# Editing an antibody Fv against a RelE/ParE family toxin

The target was a type II toxin-antitoxin system RelE/ParE family toxin from Pseudonocardiaceae.

Target sequence: MTYSVKVLRPARKVLEKLARAQPKHAEAIEDAIEDLAEEPRPRCGKPLTGVPGVWRIRVGGYRVCYTINDGELLVLVVTISTRDDVYQMLRRYLGQ

Starting Fv, numbered sequentially along each chain: VH: QVQLQQSGSELVRPGASVKLSCKASGYTFTRYYMHWVKQRPGQGLEWIGTIHPRFGATYYDEKFKNKATLTVDTSSSTAFMQLSSLTSEDSAVYFCTRQHVFGPPIDDKGYWGQGTLVTVSA VL: QAVVTQESALTTSPGETVTLTCRSSTGAVTTGHDANWVQEKPDHFFTGLIGDTSDRYPGVPARFSGSLIGHKAALTITGAQTEDESVYFCALYHNIRFVFGGGTKLTVL

Here is the predicted structure of the unmutated complex.
Amino acid sequence: MTYSVKVLRPARKVLEKLARAQPKHAEAIEDAIEDLAEEPRPRCGKPLTGVPGVWRIRVGGYRVCYTINDGELLVLVVTISTRDDVYQMLRRYLGQ
Amino acid sequence: QVQLQQSGSELVRPGASVKLSCKASGYTFTRYYMHWVKQRPGQGLEWIGTIHPRFGATYYDEKFKNKATLTVDTSSSTAFMQLSSLTSEDSAVYFCTRQHVFGPPIDDKGYWGQGTLVTVSA
Amino acid sequence: QAVVTQESALTTSPGETVTLTCRSSTGAVTTGHDANWVQEKPDHFFTGLIGDTSDRYPGVPARFSGSLIGHKAALTITGAQTEDESVYFCALYHNIRFVFGGGTKLTVL
């Protein structure tokens, strides 16, 4: 079952900045995000502790946090960050 | 500049096959789905199918899964659609159009090829 | 496969607001359907107007807006102009599949 992937604007902006500065790293992150379309729960991915419904994968020094909607077959990439402050960023997005 | 340049008009016999091309330039070919669309006069638009250029995965409307075959050549940034067992019902203009695999980019236009006319004649 | 339905024709006048709708046979249209609006200009020139339900593509006039209204995707032209006379197609994206509506012929008199 193939999922649609959508990357939210804040995460897209991170990719755009990274593509200008470090294009090979940006490409690796983009490839990993696309791979979620075929397998939204990869072995290297984990549910994010303390944030229900959010998964993350690591690509180099970056965390890619996303949600999975199996009913709509949708993967929604919410944040891309190098920092442990990803919980704070996710809480703001989720309204918590 | 983004361009989707389609191959020229085709005049073909019933029962034959034809292979249409769509050459992409000005963007990262593997980052965009390529969709193929059929237009007959008075019948609007029909989605034929979609190919993911990076994975080669194909998706077809049920009406076209035994009619159309989508392929790509990533080294030349070209998408192809082969139409088989042609009949008069296949006479139409065929378009390619792209869509970003992460959803439509805010800062980008929808891009369509110029269309390829296929005429199946007796 | 889903059937996507649009009004076959609408007539408006310059300066009026007109709304085109896009309904799915499978149920309510949601943001997950990634509704797209495409304008067909003479000689098979297709131009994207709206993607992802409401996002205007660059260069598209601000009078065009996209939304969800009453379980349908909608394209609203606020202050229609004579050059807006065209055929408008919606497309609903669902699990890599596109389904086009039949198109709405907009006449501006």

All structures and binding effects here were predicted by computer, not measured.

## Heavy-chain proline 104 to isoleucine

Pro104, in CDR-H3, hydrogen-bonded through its backbone to target Arg12. In the model, the edit appeared to improve binding, and this candidate became the parent sequence. Ile104 made no lasting contact, but heavy-chain Ile106 settled against Arg12. Removing proline's ring may have let the loop relax.

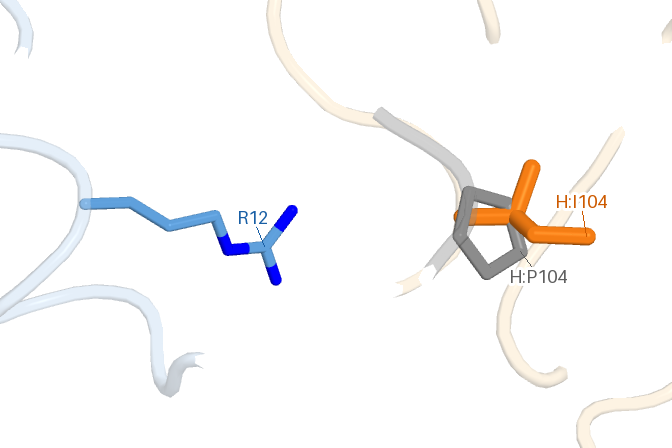
Heavy-chain proline 104 to isoleucine near Arg12, with the old side chain gray, the new one orange and target residues blue. Only one of the repeated predictions is pictured each time, with dashes for its possible hydrogen bonds; a bond that most other predictions lack is treated as absent in the text.

## Heavy-chain alanine 57 to leucine and phenylalanine 102 to leucine

Ala57, in CDR-H2, had no stable contact. Phe102, in CDR-H3, lay against target Val7, Leu15, Glu30, Ile33 and Glu34, with a backbone hydrogen bond to Val7. Predicted affinity fell sharply relative to the parent sequence. No reliable complex emerged, and neither edit could be singled out.

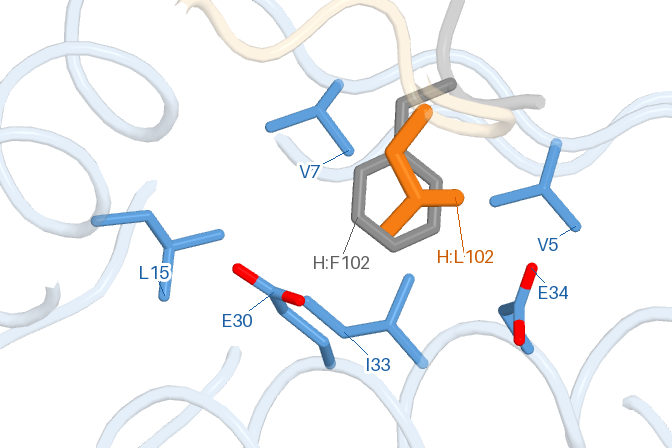
Heavy-chain phenylalanine 102 to leucine, with target Val5, Val7, Leu15, Glu30, Ile33 and Glu34.

## Heavy-chain arginine 31 to lysine and phenylalanine 102 to glutamate

Arg31, in CDR-H1, formed salt bridges with target Glu30, Asp31 and Glu34, while Phe102 filled the partly hydrophobic patch alongside. The pair was a predicted loss for binding. The Fv bound differently, with Lys31 disengaged and Glu102 against target Cys44. Glutamate probably suited neither the patch's nonpolar residues nor its acidic rim.

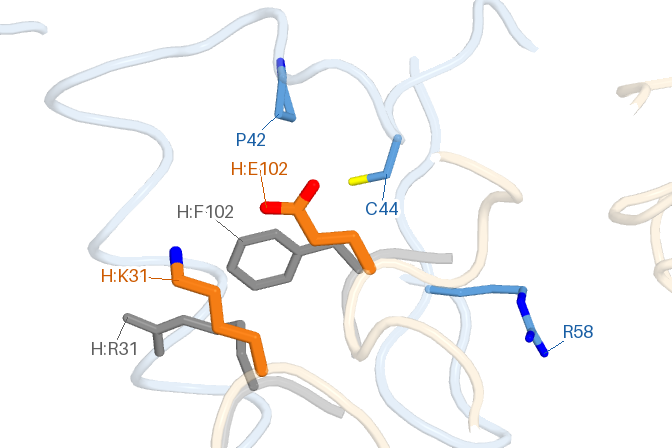
Heavy-chain phenylalanine 102 to glutamate and arginine 31 to lysine near target Pro42, Cys44 and Arg58, with the old binder overlaid on the new pose.

## Heavy-chain arginine 54 to histidine

Arg54, in CDR-H2, paired with Asp31, Glu34 and Asp35 on the target's acidic helix. Computed affinity was severely compromised, and the Fv could not be placed with confidence. Histidine, shorter and mostly uncharged, presumably could not replace those salt bridges.

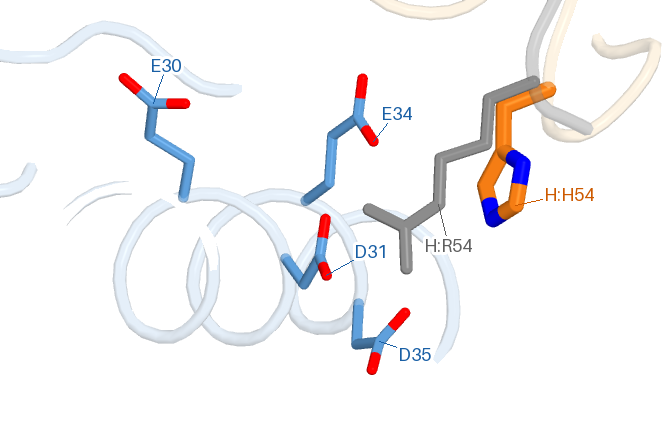
Heavy-chain arginine 54 to histidine, with target Glu30, Asp31, Glu34 and Asp35.

## Heavy-chain histidine 52 to tyrosine and phenylalanine 55 to leucine, light-chain serine 54 to asparagine

In CDR-H2, His52 hydrogen-bonded to target Glu34, and Phe55 rested on Glu34 and Glu38. Light-chain Ser54 had no regular partner. The edits were predicted to weaken binding greatly, and no dependable pose was found. Altering two neighbors of Glu34 together may have spoiled the fit.

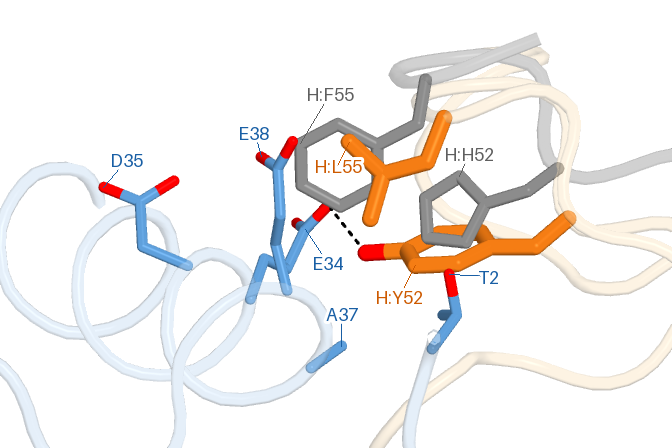
Heavy-chain phenylalanine 55 to leucine and histidine 52 to tyrosine, with target Thr2, Glu34, Asp35, Ala37 and Glu38.

## Light-chain isoleucine 96 to phenylalanine

Ile96, in CDR-L3, only grazed Ser4 on the target's first strand. The edit appeared to leave the modelled Fv far worse at binding, with its position uncertain. So faint an original contact did not explain the drop.

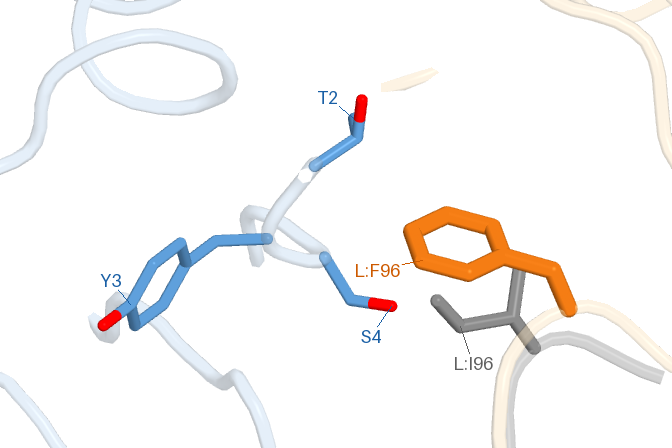
Light-chain isoleucine 96 to phenylalanine, with target Thr2, Tyr3 and Ser4.

## Heavy-chain arginine 54 to serine, valine 101 to tryptophan and aspartate 107 to asparagine

Arg54 engaged the acidic helix. In CDR-H3, Val101 leaned on target Glu34 and Asp107 had no persistent contact. Expected affinity decreased steeply, and no credible complex formed. Losing arginine's charge was a plausible cause, though tryptophan's bulk could also have mattered.

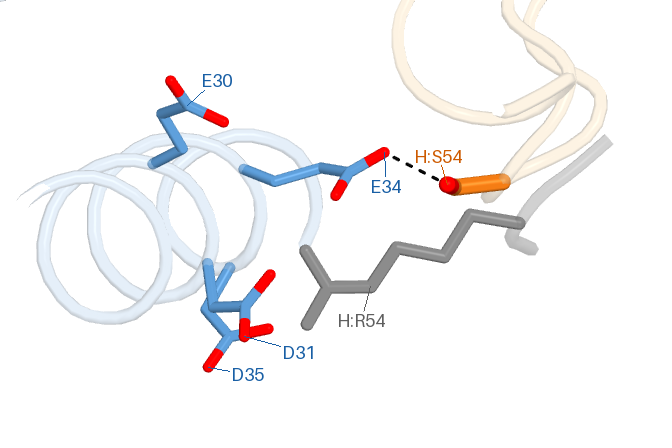
Heavy-chain arginine 54 to serine, with target Glu30, Asp31, Glu34 and Asp35.

## Heavy-chain arginine 54 to lysine, phenylalanine 55 to valine and isoleucine 106 to lysine

Arg54 and Phe55 met the acidic helix, while Ile106 touched target Arg12. Together the edits were a large predicted loss, leaving the pose unresolved. Lysine kept the charge at 54 but lacked arginine's broad hydrogen-bonding group, and Lys106 may have been repelled by Arg12.

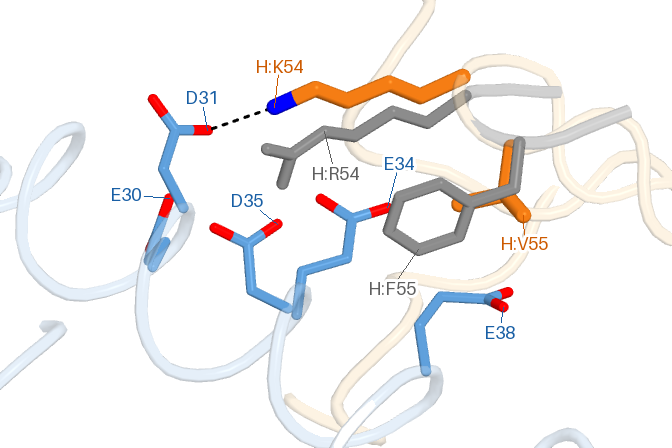
Heavy-chain arginine 54 to lysine and phenylalanine 55 to valine, with target Glu30, Asp31, Glu34, Asp35 and Glu38.

## Light-chain threonine 31 to asparagine, tyrosine 93 to arginine and isoleucine 96 to phenylalanine

Thr31, in CDR-L1, brushed target Lys6, while Tyr93 and Ile96, in CDR-L3, brushed Ser4. Predicted affinity was essentially unaltered, and the parent sequence stayed. Asn31 remained peripheral, and Phe96 spread across target Thr2, Tyr3 and Ser4. However, Arg93 brought positive charge near Lys6, which lost its salt bridge to light-chain Asp34. Better packing and poorer electrostatics may have cancelled.

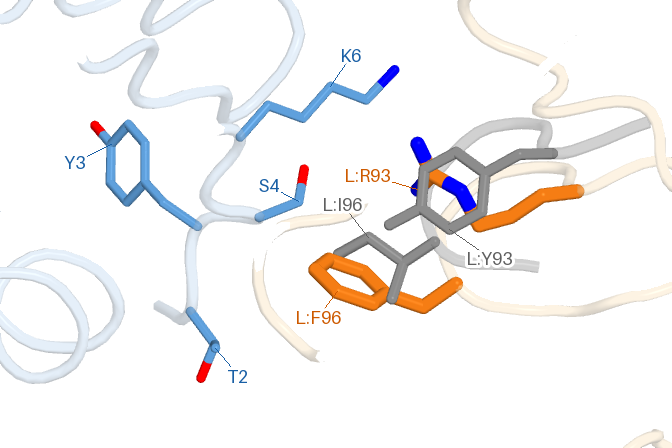
Light-chain isoleucine 96 to phenylalanine and tyrosine 93 to arginine, with target Thr2, Tyr3, Ser4 and Lys6.

## Heavy-chain threonine 30 to arginine, phenylalanine 55 to tyrosine and valine 101 to leucine

Thr30, in CDR-H1, skimmed target Glu34, against which Phe55 and Val101 both sat. Computed binding appeared badly compromised, and there was no trustworthy pose. Each replacement was larger, so crowding around Glu34 may have outweighed any attraction from the added arginine.

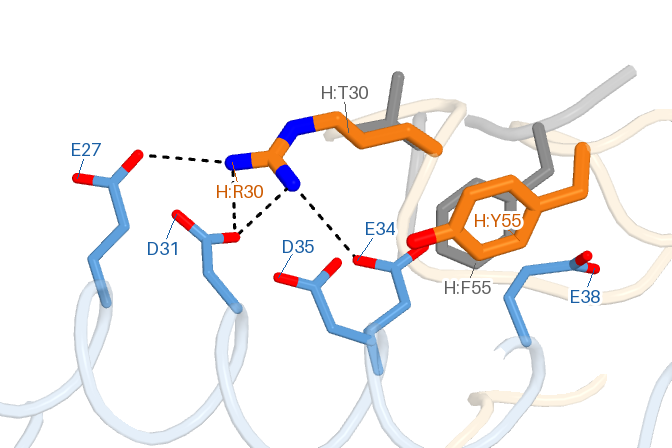
Heavy-chain phenylalanine 55 to tyrosine and threonine 30 to arginine, with target Glu27, Asp31, Glu34, Asp35 and Glu38.

## Heavy-chain alanine 57 to leucine

Ala57 had no steady hold on the target. In the model, this edit alone appeared to make binding far worse, with no well-defined complex. The contacts offered no explanation, but this edit could have accounted for the earlier drop when it accompanied Leu102.

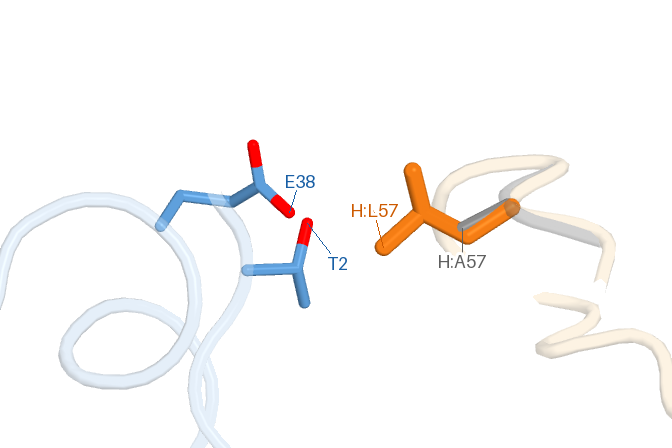
Heavy-chain alanine 57 to leucine near target Thr2 and Glu38, with the variant overlaid on the earlier design's pose.

## Heavy-chain tyrosine 59 to tryptophan, phenylalanine 102 to tyrosine and aspartate 107 to isoleucine

Tyr59, in CDR-H2, lightly touched target Thr2, Phe102 occupied the patch around Val7 and Ile33, and Asp107 was free. Computed affinity decreased relative to the parent sequence. Trp59 and Ile107 added no contacts. Tyr102 hydrogen-bonded to the backbone of target Glu30 but gave up Leu15, Glu34 and the backbone bond to Val7. Its hydroxyl may have shifted the ring. Elsewhere, light-chain Asp52 gained a salt bridge to target Arg9, while heavy-chain Arg54 lost its bridge to Asp31.

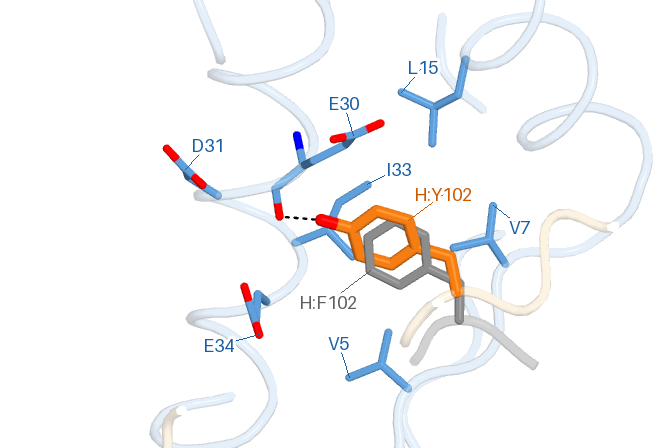
Heavy-chain phenylalanine 102 to tyrosine, with target Val5, Val7, Leu15, Glu30, Asp31, Ile33 and Glu34.

## Heavy-chain phenylalanine 55 to leucine

Phe55 covered target Glu34 and Glu38. The edit was a predicted loss for binding. Leu55 scarcely reached either residue, and light-chain Asp55 lost its salt bridge to target Arg12. The smaller side chain apparently left a gap in this setting.

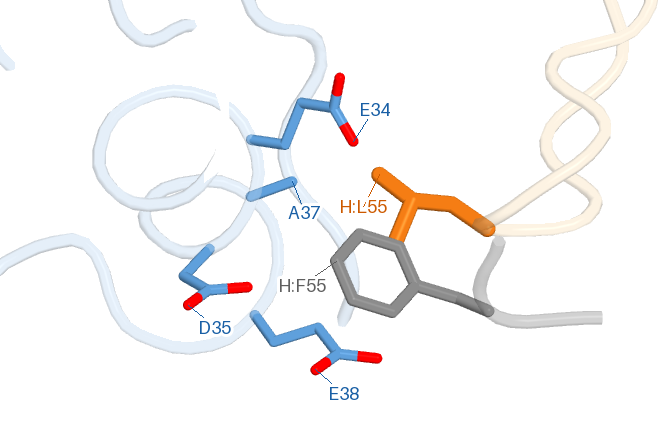
Heavy-chain phenylalanine 55 to leucine, with target Glu34, Asp35, Ala37 and Glu38.

## Heavy-chain phenylalanine 55 to leucine and phenylalanine 102 to leucine

Both rings met the acidic helix, and Phe102 also reached target Val7 and Leu15. Predicted affinity was greatly improved, and this candidate became the parent sequence.

Leu55 rested on Glu38. Leu102 kept Val7, Glu30, Ile33 and Glu34 but lost the backbone bond to Val7, and heavy-chain Ile104 took over Leu15. Heavy-chain Ile106 reached target Arg9, and Tyr59 hydrogen-bonded to the backbone of target Tyr3, although light-chain Asp52 lost its salt bridge to Lys6. Since Leu55 alone had fared worse, adding Leu102 made the difference, perhaps because its smaller side chain let the loops settle closer.

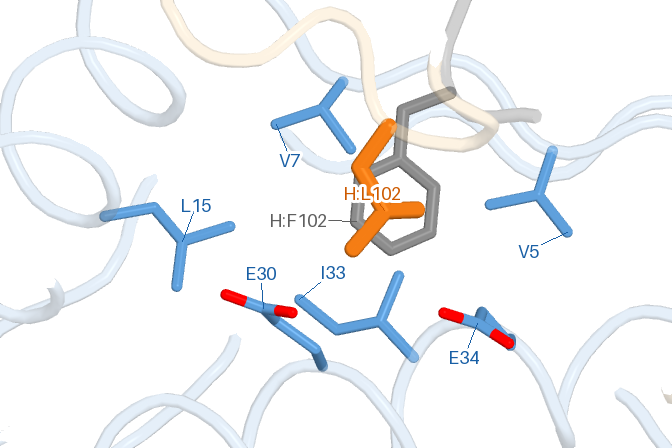
Heavy-chain phenylalanine 102 to leucine, with target Val5, Val7, Leu15, Glu30, Ile33 and Glu34.

## Heavy-chain alanine 57 to leucine, light-chain histidine 33 to tyrosine and isoleucine 96 to phenylalanine

Ala57 now grazed target Thr2, and Ile96 grazed Ser4. His33, in CDR-L1, had no lasting contact. By the prediction, these edits boosted binding, and all were carried into the parent sequence.

Leu57 settled on Thr2 and Phe96 on target Ser4, Val5 and Leu74, while Tyr33 stayed unengaged. Heavy-chain Tyr59 hydrogen-bonded to Ser4, though heavy-chain Arg31 and Arg54 lost their salt bridges to Glu34. Fuller coverage of the strands probably helped. Leu57 and Phe96 had each fared very poorly alone in the previous parent sequence, so their value seemed to depend on context, and no single edit could take the credit.

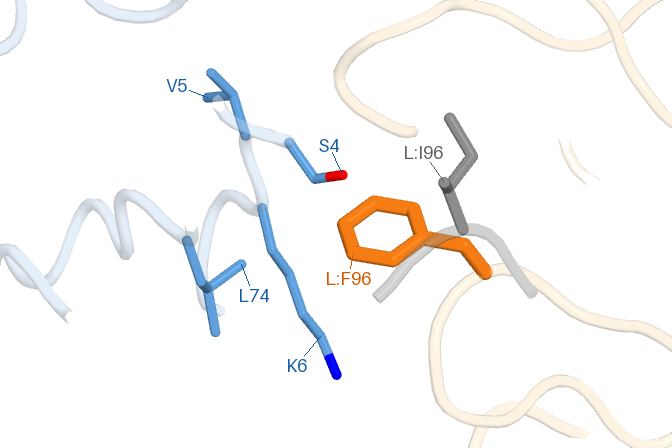
Light-chain isoleucine 96 to phenylalanine, with target Ser4, Val5, Lys6 and Leu74.

## Heavy-chain histidine 52 to tyrosine and leucine 55 to phenylalanine

His52 hydrogen-bonded to target Glu34, and Leu55 lay against Ala37 and Glu38. The modelled Fv appeared to bind far worse, so the parent sequence stood. Tyr52 kept the hydrogen bond, but Phe55 met only Glu38 and the pose shifted. Heavy-chain Arg31 lost target Glu27, and Tyr59 lost its bond to Ser4. The two larger rings may have pushed the Fv out of position.

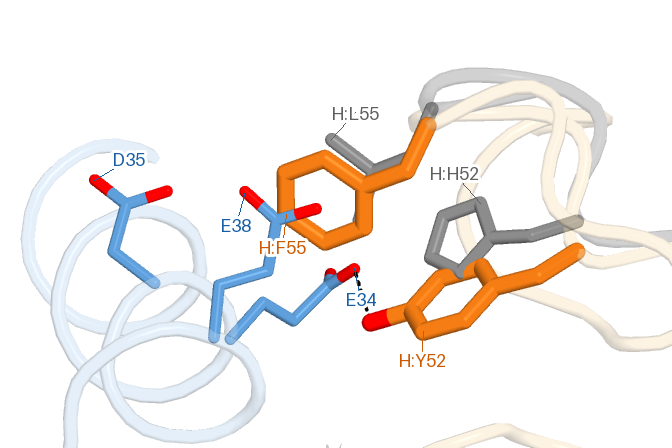
Heavy-chain leucine 55 to phenylalanine and histidine 52 to tyrosine near target Glu34, Asp35 and Glu38, with the old binder overlaid on the new pose.

## The resulting design and what the target wants

The best design carried heavy-chain Leu55, Leu57, Leu102 and Ile104 with light-chain Tyr33 and Phe96. It was predicted to bind far better than the starting Fv, through a confidently modelled interface.

Final sequence: VH: QVQLQQSGSELVRPGASVKLSCKASGYTFTRYYMHWVKQRPGQGLEWIGTIHPRLGLTYYDEKFKNKATLTVDTSSSTAFMQLSSLTSEDSAVYFCTRQHVLGIPIDDKGYWGQGTLVTVSA VL: QAVVTQESALTTSPGETVTLTCRSSTGAVTTGYDANWVQEKPDHFFTGLIGDTSDRYPGVPARFSGSLIGHKAALTITGAQTEDESVYFCALYHNFRFVFGGGTKLTVL

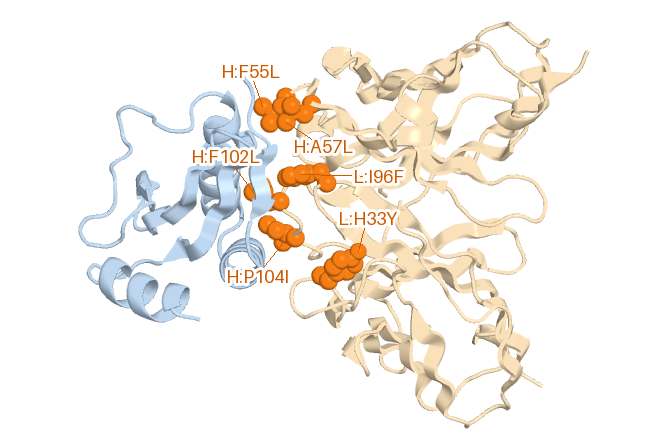
The whole final complex, with the target pale blue, the binder pale orange and side chains that differ from the start as orange spheres.

The predictions favored matching charges on both target helices. On the acidic one, heavy-chain Arg31 paired with Glu27, Glu30 and Asp31, and Arg54 with Asp35, while heavy-chain His52 and His100 hydrogen-bonded to Glu34 and Glu30, respectively. On the other, light-chain Asp52 and Asp55 met Arg9, Arg12 and Lys13, although Asp55 also sat near the like-charged Glu16.

Between those charges, the predictions favored moderately sized aliphatic side chains on the heavy chain: Leu102 against target Val7, Glu30 and Ile33, Ile104 against Leu15 and Glu16, and Val101 against Glu34. Leu55, by Ala37 and Glu38, was favored only alongside Leu102. At the target's strand edge, light-chain Phe96, heavy-chain Leu57 and the hydrogen bond from heavy-chain Tyr59 completed the interface, though the first two were accepted only in combination.

The predictions argued most directly against replacing heavy-chain Arg54. With less certainty, because the edits came in groups, they also disfavored polar or charged groups at heavy-chain 102, extra bulk around target Glu34, and positive charge near target Lys6 or Arg12.